# Fitting a helical minibinder to an IrrE N-terminal-like domain

The starting design is a 76-residue minibinder that lays its first and fourth helices against an IrrE N-terminal-like domain-containing protein from Eubacteriales. Every structure and outcome here is a computed prediction, with no laboratory measurement behind it.

Target sequence: MTNLEHLLELARHEKIMLLYQKLRNCSRDKLLGLYVWDPVAPCIILDESLHHNERLHTCVLAEELGHHFSGIRRNFMITSPGQDRITVSKDETGAMRWATDYLVPDAELMYAVSKLKLRSCWELAEHFQVTQFFMWRKLGFLRTCFRNTGIKVRSRDIFTVEMVPCMEIPAGMAR

Starting binder: MKEKARRVVRAIVRSLFRDAKYYNKEQVEVIKELAKAEGSDDIEDIRKMVKKYIESLPGPPRSFLRILRVIYNALS

This is the structural model for those sequences.
Amino acid sequence: MTNLEHLLELARHEKIMLLYQKLRNCSRDKLLGLYVWDPVAPCIILDESLHHNERLHTCVLAEELGHHFSGIRRNFMITSPGQDRITVSKDETGAMRWATDYLVPDAELMYAVSKLKLRSCWELAEHFQVTQFFMWRKLGFLRTCFRNTGIKVRSRDIFTVEMVPCMEIPAGMAR
Amino acid sequence: MKEKARRVVRAIVRSLFRDAKYYNKEQVEVIKELAKAEGSDDIEDIRKMVKKYIESLPGPPRSFLRILRVIYNALS
């Protein structure tokens, strides 16, 4: 079974309704997924274009499931004037941490780096069949947690050399 | 398919009602009307109501407008 099939089965097991529709209704709208918490009928709405991009589809669905499993009971579709920006940011980070831990387990990442010698964000993203942005978020979480984990990504092998060139080369350098 | 979309819309409306304190007065009135219509099982009334609010530009904020469009598209 693919990662996408596993996530879809997980959503089904959790009794989360899935609905595909056009979510991006204007050119500036980058919304690809929504999680709606409800005690009776939790649901996830996904942009229908995801049917044609399995890797992105997998990553988006994992993040929405991350909202579900993080136990967050607030509406994540918008940041309204009454919502605390810090609380919203923590909720989004928790969802992504869950999703990246699910799709890129720490032990498998360590194996890919140390034994398979994969050394760049791009190579790791291909190995785990996730987007480069998704992999960058995973590596970022591990970098900030180096202090107190029994699982540590070597910065020369992954982040300081490969993630810094990955982030700086595509985002900050002439590419 | 149509029944799932209706259940999703009901979940969205209930979620909006629970979070009403985060919305302004005009938005809360829209949420209240949606909650009444959700209880009636009259999907076309909900669809018409949502269309009316979407078309009241420059009225609803971008984020609230997005939620209304999700409801509208699900009922189309």

On helix 1, the binder's Val8 and Ile12 rest on hydrophobic strand residues of the target, while the binder's Arg14 and Arg18 form salt bridges with the target's Asp38. Helix 4 lies against the target's Gln21, the loop that follows it, and Ile78.

Each candidate carries one or more replacements in the binder and is compared with the parent, the best design up to that point.

## Contacts along both helices

What happens with Tyr22Lys/Ser63Glu/Arg69Lys? In the parent, the backbone of Tyr22 hydrogen-bonds to the target's Ser80, Ser63 rests against the target's Ile78, and Arg69 meets its Asn25. Predicted affinity falls sharply, and no reliable bound arrangement emerges. Losing the aromatic ring or adding charge beside a hydrophobic residue might matter, but the effects cannot be separated.

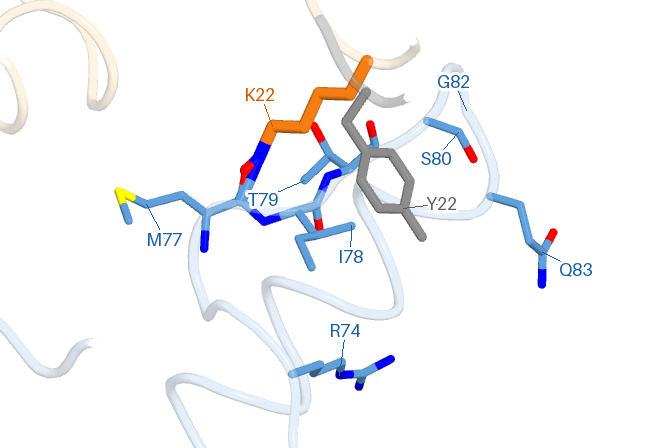
Tyr22Lys near the target's Arg74, Ile78 and Ser80, with the old side chain gray, the new one orange and target residues blue. Here and below, any dashes link polar atoms that lie close in one sampled model; the discussion ignores those that don't recur across predictions.

How does Phe64Leu/Ile67Phe/Val70His fare? Phe64 and Ile67 have no lasting contact with the target, while Val70 lies against the target's Gln21 and hydrogen-bonds to it through the backbone. The candidate ranks far lower, and its placement is uncertain. Larger rings at positions 67 and 70 may crowd helix 4, though the change at 64 could also contribute.

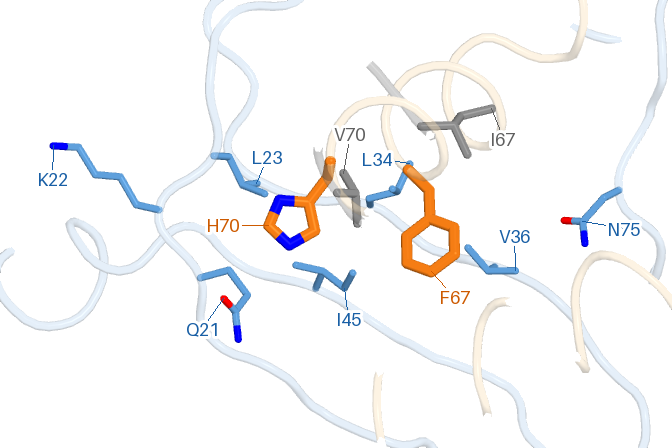
Val70His and Ile67Phe near the target's Gln21, Leu23, Leu34 and Val36.

Where does Arg7Gly/Leu16Ile/Asp19Asn lead? Arg7 lies on the target's Met17, Leu16 has no regular partner, and Asp19 hydrogen-bonds to the backbone of the target's Asn75. Predicted affinity drops steeply, leaving no trustworthy complex to inspect. Glycine removes a packing side chain and tends to destabilize helices, which is one possible cause.

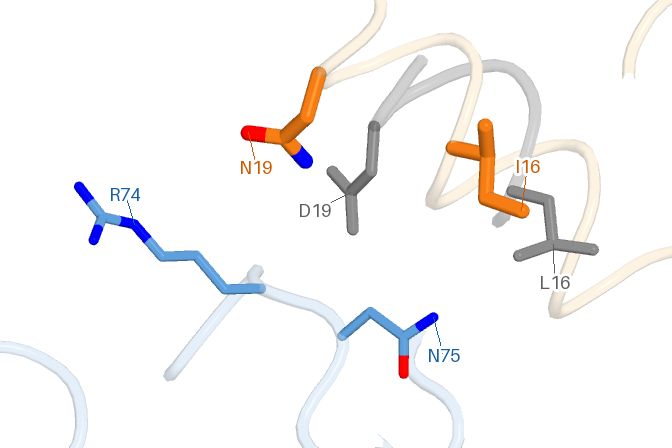
Asp19Asn and Leu16Ile, overlaid on the parent's pose, near the target's Arg74 and Asn75.

What does Ala5Asn/Val8Trp/Tyr23Trp do? Ala5 grazes the target's Leu19, and Tyr23, in a binder loop, brushes the target's Asn75 and Ile78. Val8 nestles among the target's Met17, Leu19, Cys43 and Ile45. This candidate ranks much lower and has no settled binding position. Tryptophan may be too large for the space valine fills, although it is not tested alone.

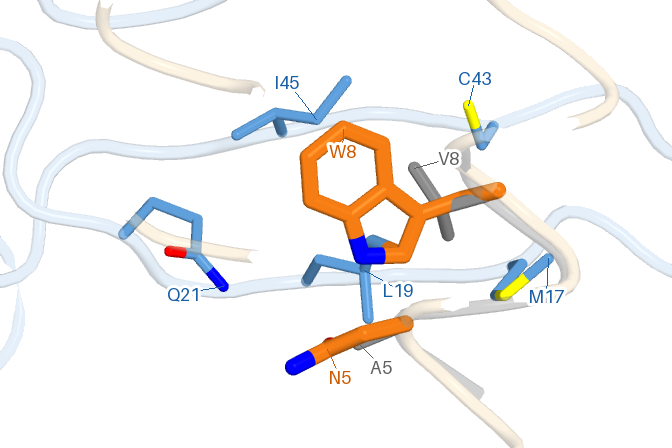
Val8Trp and Ala5Asn beside the target's Met17, Leu19, Cys43 and Ile45.

And Ile12Met/Asp19Ser/Phe64Pro? Ile12 sits on the target's Val36, Asp19 bonds to the backbone of the target's Asn75, and Phe64 has no consistent partner. The result is a large fall in predicted affinity, without a dependable pose. Proline could distort helix 4, and the other replacements could disturb the contacts of helix 1.

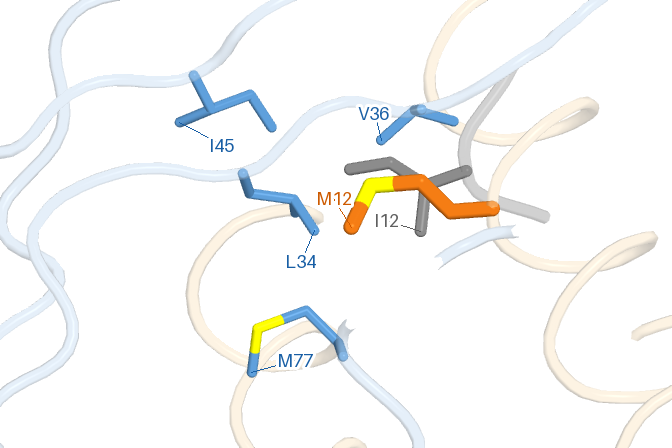
Ile12Met near the target's Leu34, Val36, Ile45 and Met77.

## The end of helix 1 and its loop

What comes of Tyr23Asn alone? The tyrosine only skims the target's Asn75 and Ile78. The candidate ranks far below the parent. Asparagine makes similarly faint contact, with the target's Ile78 and Ser80, so the contacts do not explain the loss. The ring may help shape the binder's loop or shield the edge of the interface.

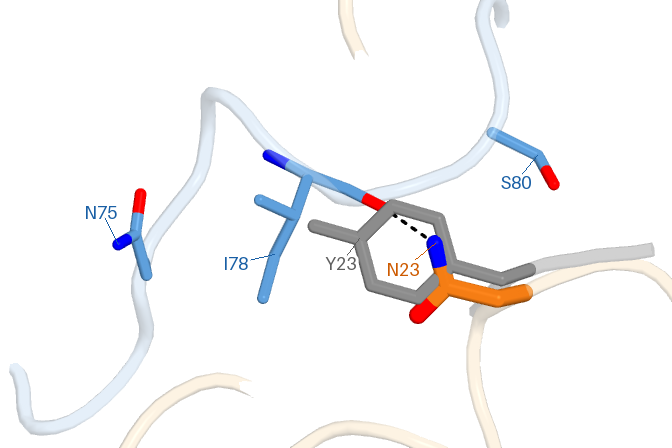
Tyr23Asn beside the target's Asn75, Ile78 and Ser80.

How does the interface respond to Asp19Glu/Phe64Asn/Arg69Met? Asp19 holds the backbone of the target's Asn75, Phe64 lacks a stable contact, and Arg69 leans on the target's Asn25. Predicted affinity falls a long way.

The binder shifts, and Glu19 lies against the target's Arg74, Phe76 and Met77, hydrogen-bonding to the backbone from Asn75 to Met77. The binder's Asn64 and Met69 meet the target's Ile78 and Cys26, respectively, and its Ser15 and Leu16 reach the target's Met77. However, the binder's Lys4 loses its hydrogen bond to the target's Leu18 backbone, Arg66 its salt bridge to the target's Asp29, and Val70 its bond to the target's Gln21. The new contacts apparently do not make up for those given up in the shift.

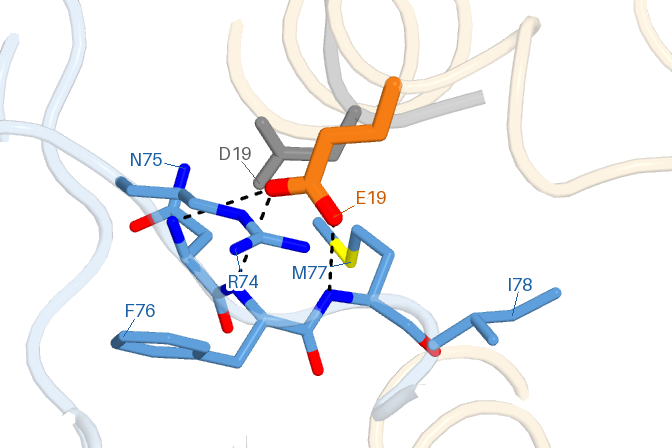
Ser-flanking loop residues aside, Asp19Glu is shown beside the target's Arg74, Asn75, Phe76 and Met77.

What about Ser15Ala? The serine lightly touches the target's Val36, Trp37 and Asn75. Predicted affinity rises, and this candidate becomes the parent. Alanine grazes the same residues, so no new contact accounts for the gain. It favors a helix more than serine does, and it may spare the cost of partly burying a hydroxyl group.

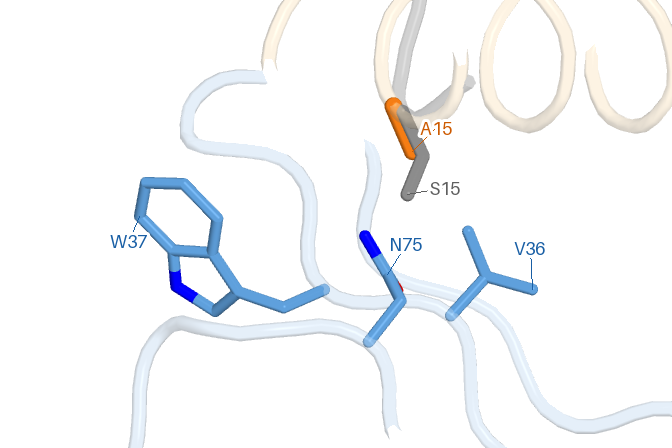
Ser15Ala near the target's Val36, Trp37 and Asn75.

## Position 67 on helix 4

What does Ile67Tyr bring to the parent carrying Ala15? Ile67 has no persistent contact with the target. The candidate ranks much lower, with no convincing docked structure. A large ring may not fit here, a reading consistent with the earlier candidate containing Ile67Phe.

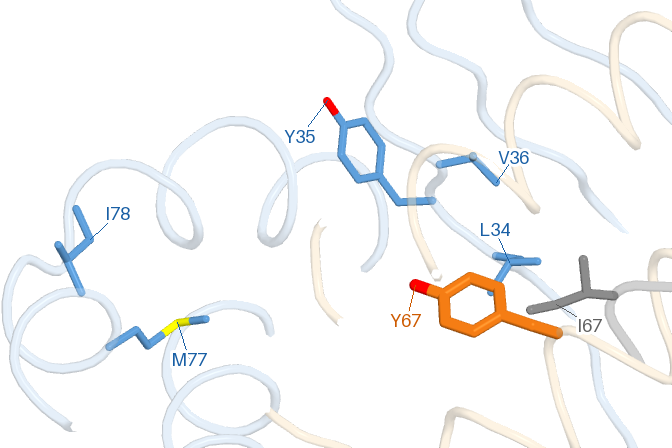
Ile67Tyr near the target's Leu34, Val36, Met77 and Ile78.

How does Ile67Arg, a flexible and charged replacement for the same unpartnered isoleucine, compare with the parent? Predicted affinity again falls heavily, and the binding position is unresolved. Taken together, the variants suggest limited room at position 67, whether at the interface or within the binder's own fold.

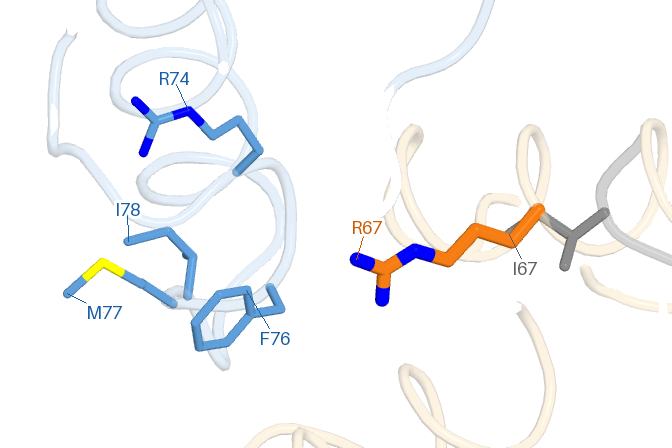
Ile67Arg near the target's Arg74, Phe76, Met77 and Ile78.

## The middle of helix 1

What follows from Ala11Ile/Ala15Ile/Tyr22Glu? In this parent, Ala11 rests on the target's Asp38, and Ala15 grazes its Val36, Trp37 and Asn75. Tyr22 lies against the target's Arg74 and Gln83 and keeps its backbone bond to the target's Ser80. The candidate ranks far lower and finds no clear placement. Extra bulk might push helix 1 away, or the tyrosine ring might be missed.

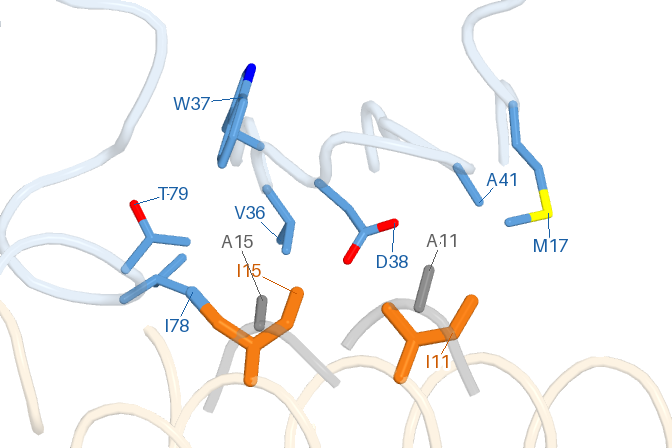
Ala15Ile and Ala11Ile near the target's Val36, Trp37, Asp38 and Ala41.

What is the effect of Arg7His/Ala11Leu/Arg18Phe? Arg7 covers the target's Met17, and Ala11 meets its Asp38. Arg18 lies along the target's Trp37, hydrogen-bonds to that residue's backbone and pairs with the charge of the target's Asp38. A large drop in predicted affinity follows, with no credible bound structure. Phenylalanine can supply neither polar interaction, making it a plausible but unproven cause.

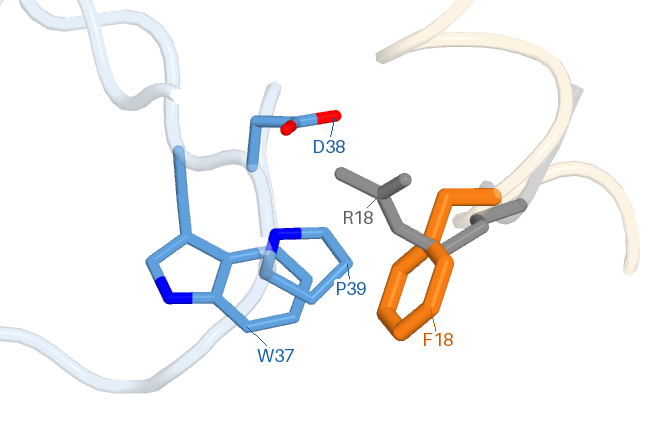
Arg18Phe beside the target's Trp37, Asp38 and Pro39.

## Helix 4 and the neighboring face of helix 1

Where does Arg66Ile/Ile67Val/Ala74Ile rank? Arg66 forms a salt bridge with the target's Asp29 and lies on its Leu31. Ile67 has no steady partner, and Ala74 just reaches the target's Leu19 and Gln21. The candidate ranks higher and becomes the parent, carrying these replacements forward with Ala15.

Ile66 now rests on the target's Cys26 and Ser27, Val67 on its Phe76, and Ile74 on its Leu19 and Gln21. The binder's Val70 gives up its backbone hydrogen bond but settles against the target's Leu23, Cys26 and Leu34. Broader nonpolar packing seems to outweigh the lost polar contacts, though no single replacement can take the credit.

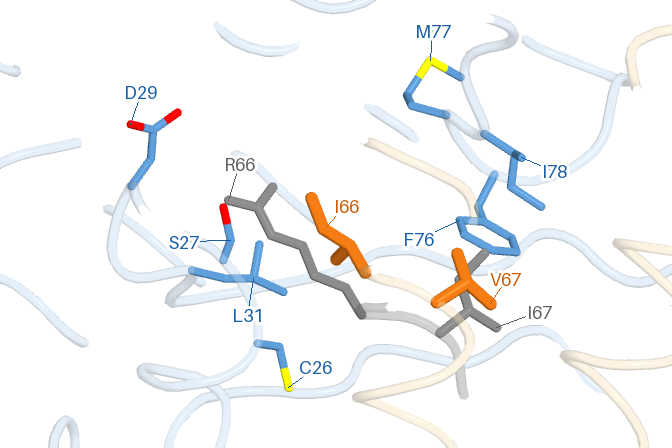
Arg66Ile and Ile67Val near the target's Cys26, Ser27, Asp29, Leu31 and Phe76.

What does Ala11Ile do by itself, where alanine touches the target's Asp38? Predicted affinity is essentially unchanged, and the parent stays. Isoleucine extends the contact to the target's Ala41 and Cys43, but the binder's Val8 loses the target's Met17 and Cys43, and the binder's Ile12 loses the target's Val36. The gains and losses appear to cancel. This also suggests that Ala11Ile alone does not explain the earlier fall, although the parent differs.

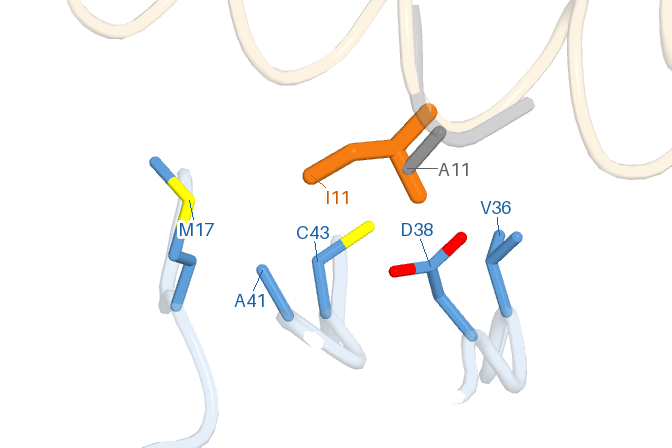
Ala11Ile among the target's Met17, Val36, Asp38, Ala41 and Cys43.

How does Asn73Pro turn out? The binder's Asn73 lies against the target's Gln21 and hydrogen-bonds to the target's Asn25 and Lys22 backbone. It ranks far lower. Proline only brushes the target's Gln21, and the binder's Ile66 loses touch with the target's Cys26. The likely cost is the missing amide hydrogen bonds, perhaps together with a distorted helix end.

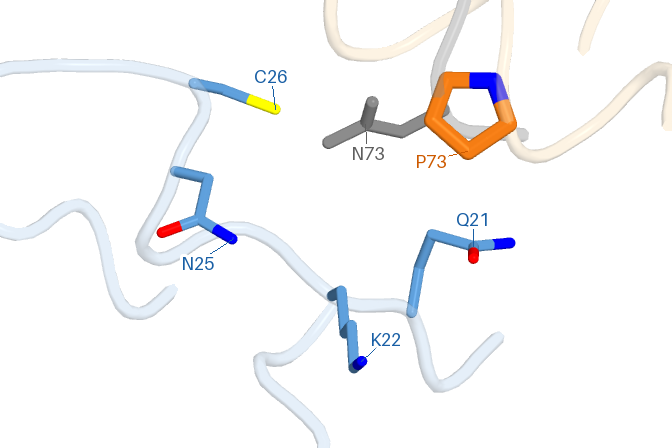
Asn73Pro beside the target's Gln21, Lys22, Asn25 and Cys26.

What happens with Ala15Glu/Tyr22Arg/Arg62Glu? Ala15 now sits against the target's Asn75 and Phe76, Tyr22 skims its Arg74 and Ser80, and Arg62 has no lasting partner. Predicted affinity falls markedly. Glu15 still meets the target's Phe76, Glu62 grazes the target's Arg28, and Arg22 brings positive charge close to the target's Arg74. The binder's Val8 loses the target's Met17, and its Asn73 loses the target's Gln21 and Asn25. Charge repulsion and a carboxylate in a snug, partly nonpolar site are both possible reasons.

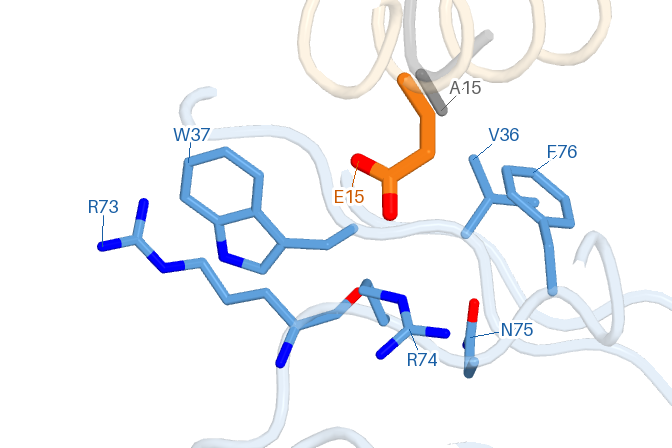
Ala15Glu near the target's Val36, Trp37, Arg74, Asn75 and Phe76.

And Ser63Glu alone, when the parent's serine hydrogen-bonds to the backbone of the target's Thr79? The candidate ranks about level with the parent, which is kept. Glutamate rests on the target's Met77 instead, apparently an even trade. Its tolerance here suggests that Tyr22Lys or Arg69Lys mattered more in the first candidate, though that had a different parent.

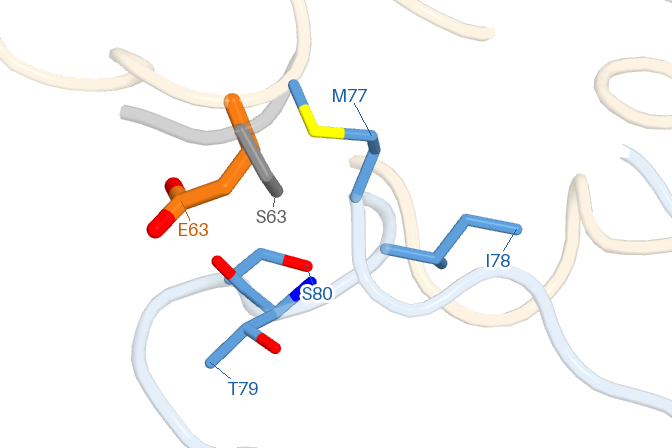
Ser63Glu near the target's Met77, Ile78, Thr79 and Ser80.

## What the target wants

The best design overall carries Ser15Ala/Arg66Ile/Ile67Val/Ala74Ile. It ranks higher than the starting design, and its interface is predicted with confidence.

Final binder: MKEKARRVVRAIVRALFRDAKYYNKEQVEVIKELAKAEGSDDIEDIRKMVKKYIESLPGPPRSFLIVLRVIYNILS

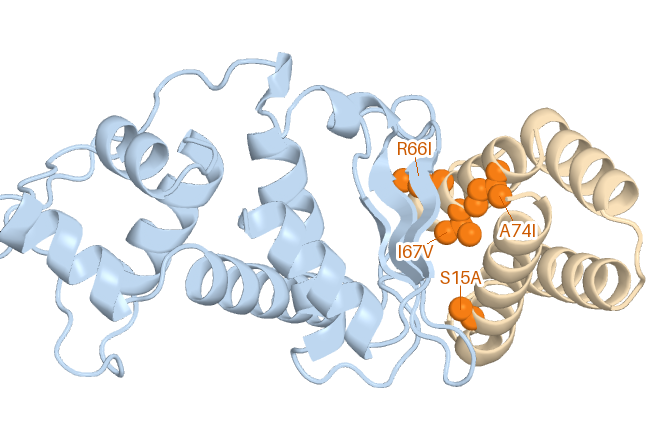
The final complex, with the target pale blue, the binder pale orange and the side chains that differ from the start as orange spheres.

On helix 1, the predictions favor modest hydrophobic side chains: Val8 against the target's Met17, Leu19, Cys43 and Ile45, and Ile12 against its Val36 and Phe76. Alanine suits binder position 15. The best design also keeps Arg14 and Arg18 paired with the target's Asp38, Lys4 bonded to the target's Leu18 backbone, Arg7 on the target's Met17, and Tyr23 on the target's Ile78.

On helix 4, they favor branched nonpolar residues at positions 66, 67, 70 and 74 as a group, covering the target's Leu19, Leu23, Cys26, Leu34 and Phe76. Beside them, the binder's Asn73 supplies hydrogen bonds to the target's Lys22 backbone and Asn25. Binder positions 11 and 63 allow some variation.

The clearest things to avoid are tyrosine or arginine at binder position 67, proline at 73 and asparagine at 23. Bulk at 8 or 15, charge at 15 or 22, and loss of Arg18 are also suspect, though they appear only in combinations. Throughout, the predictions favor added packing that leaves the neighboring helix well seated.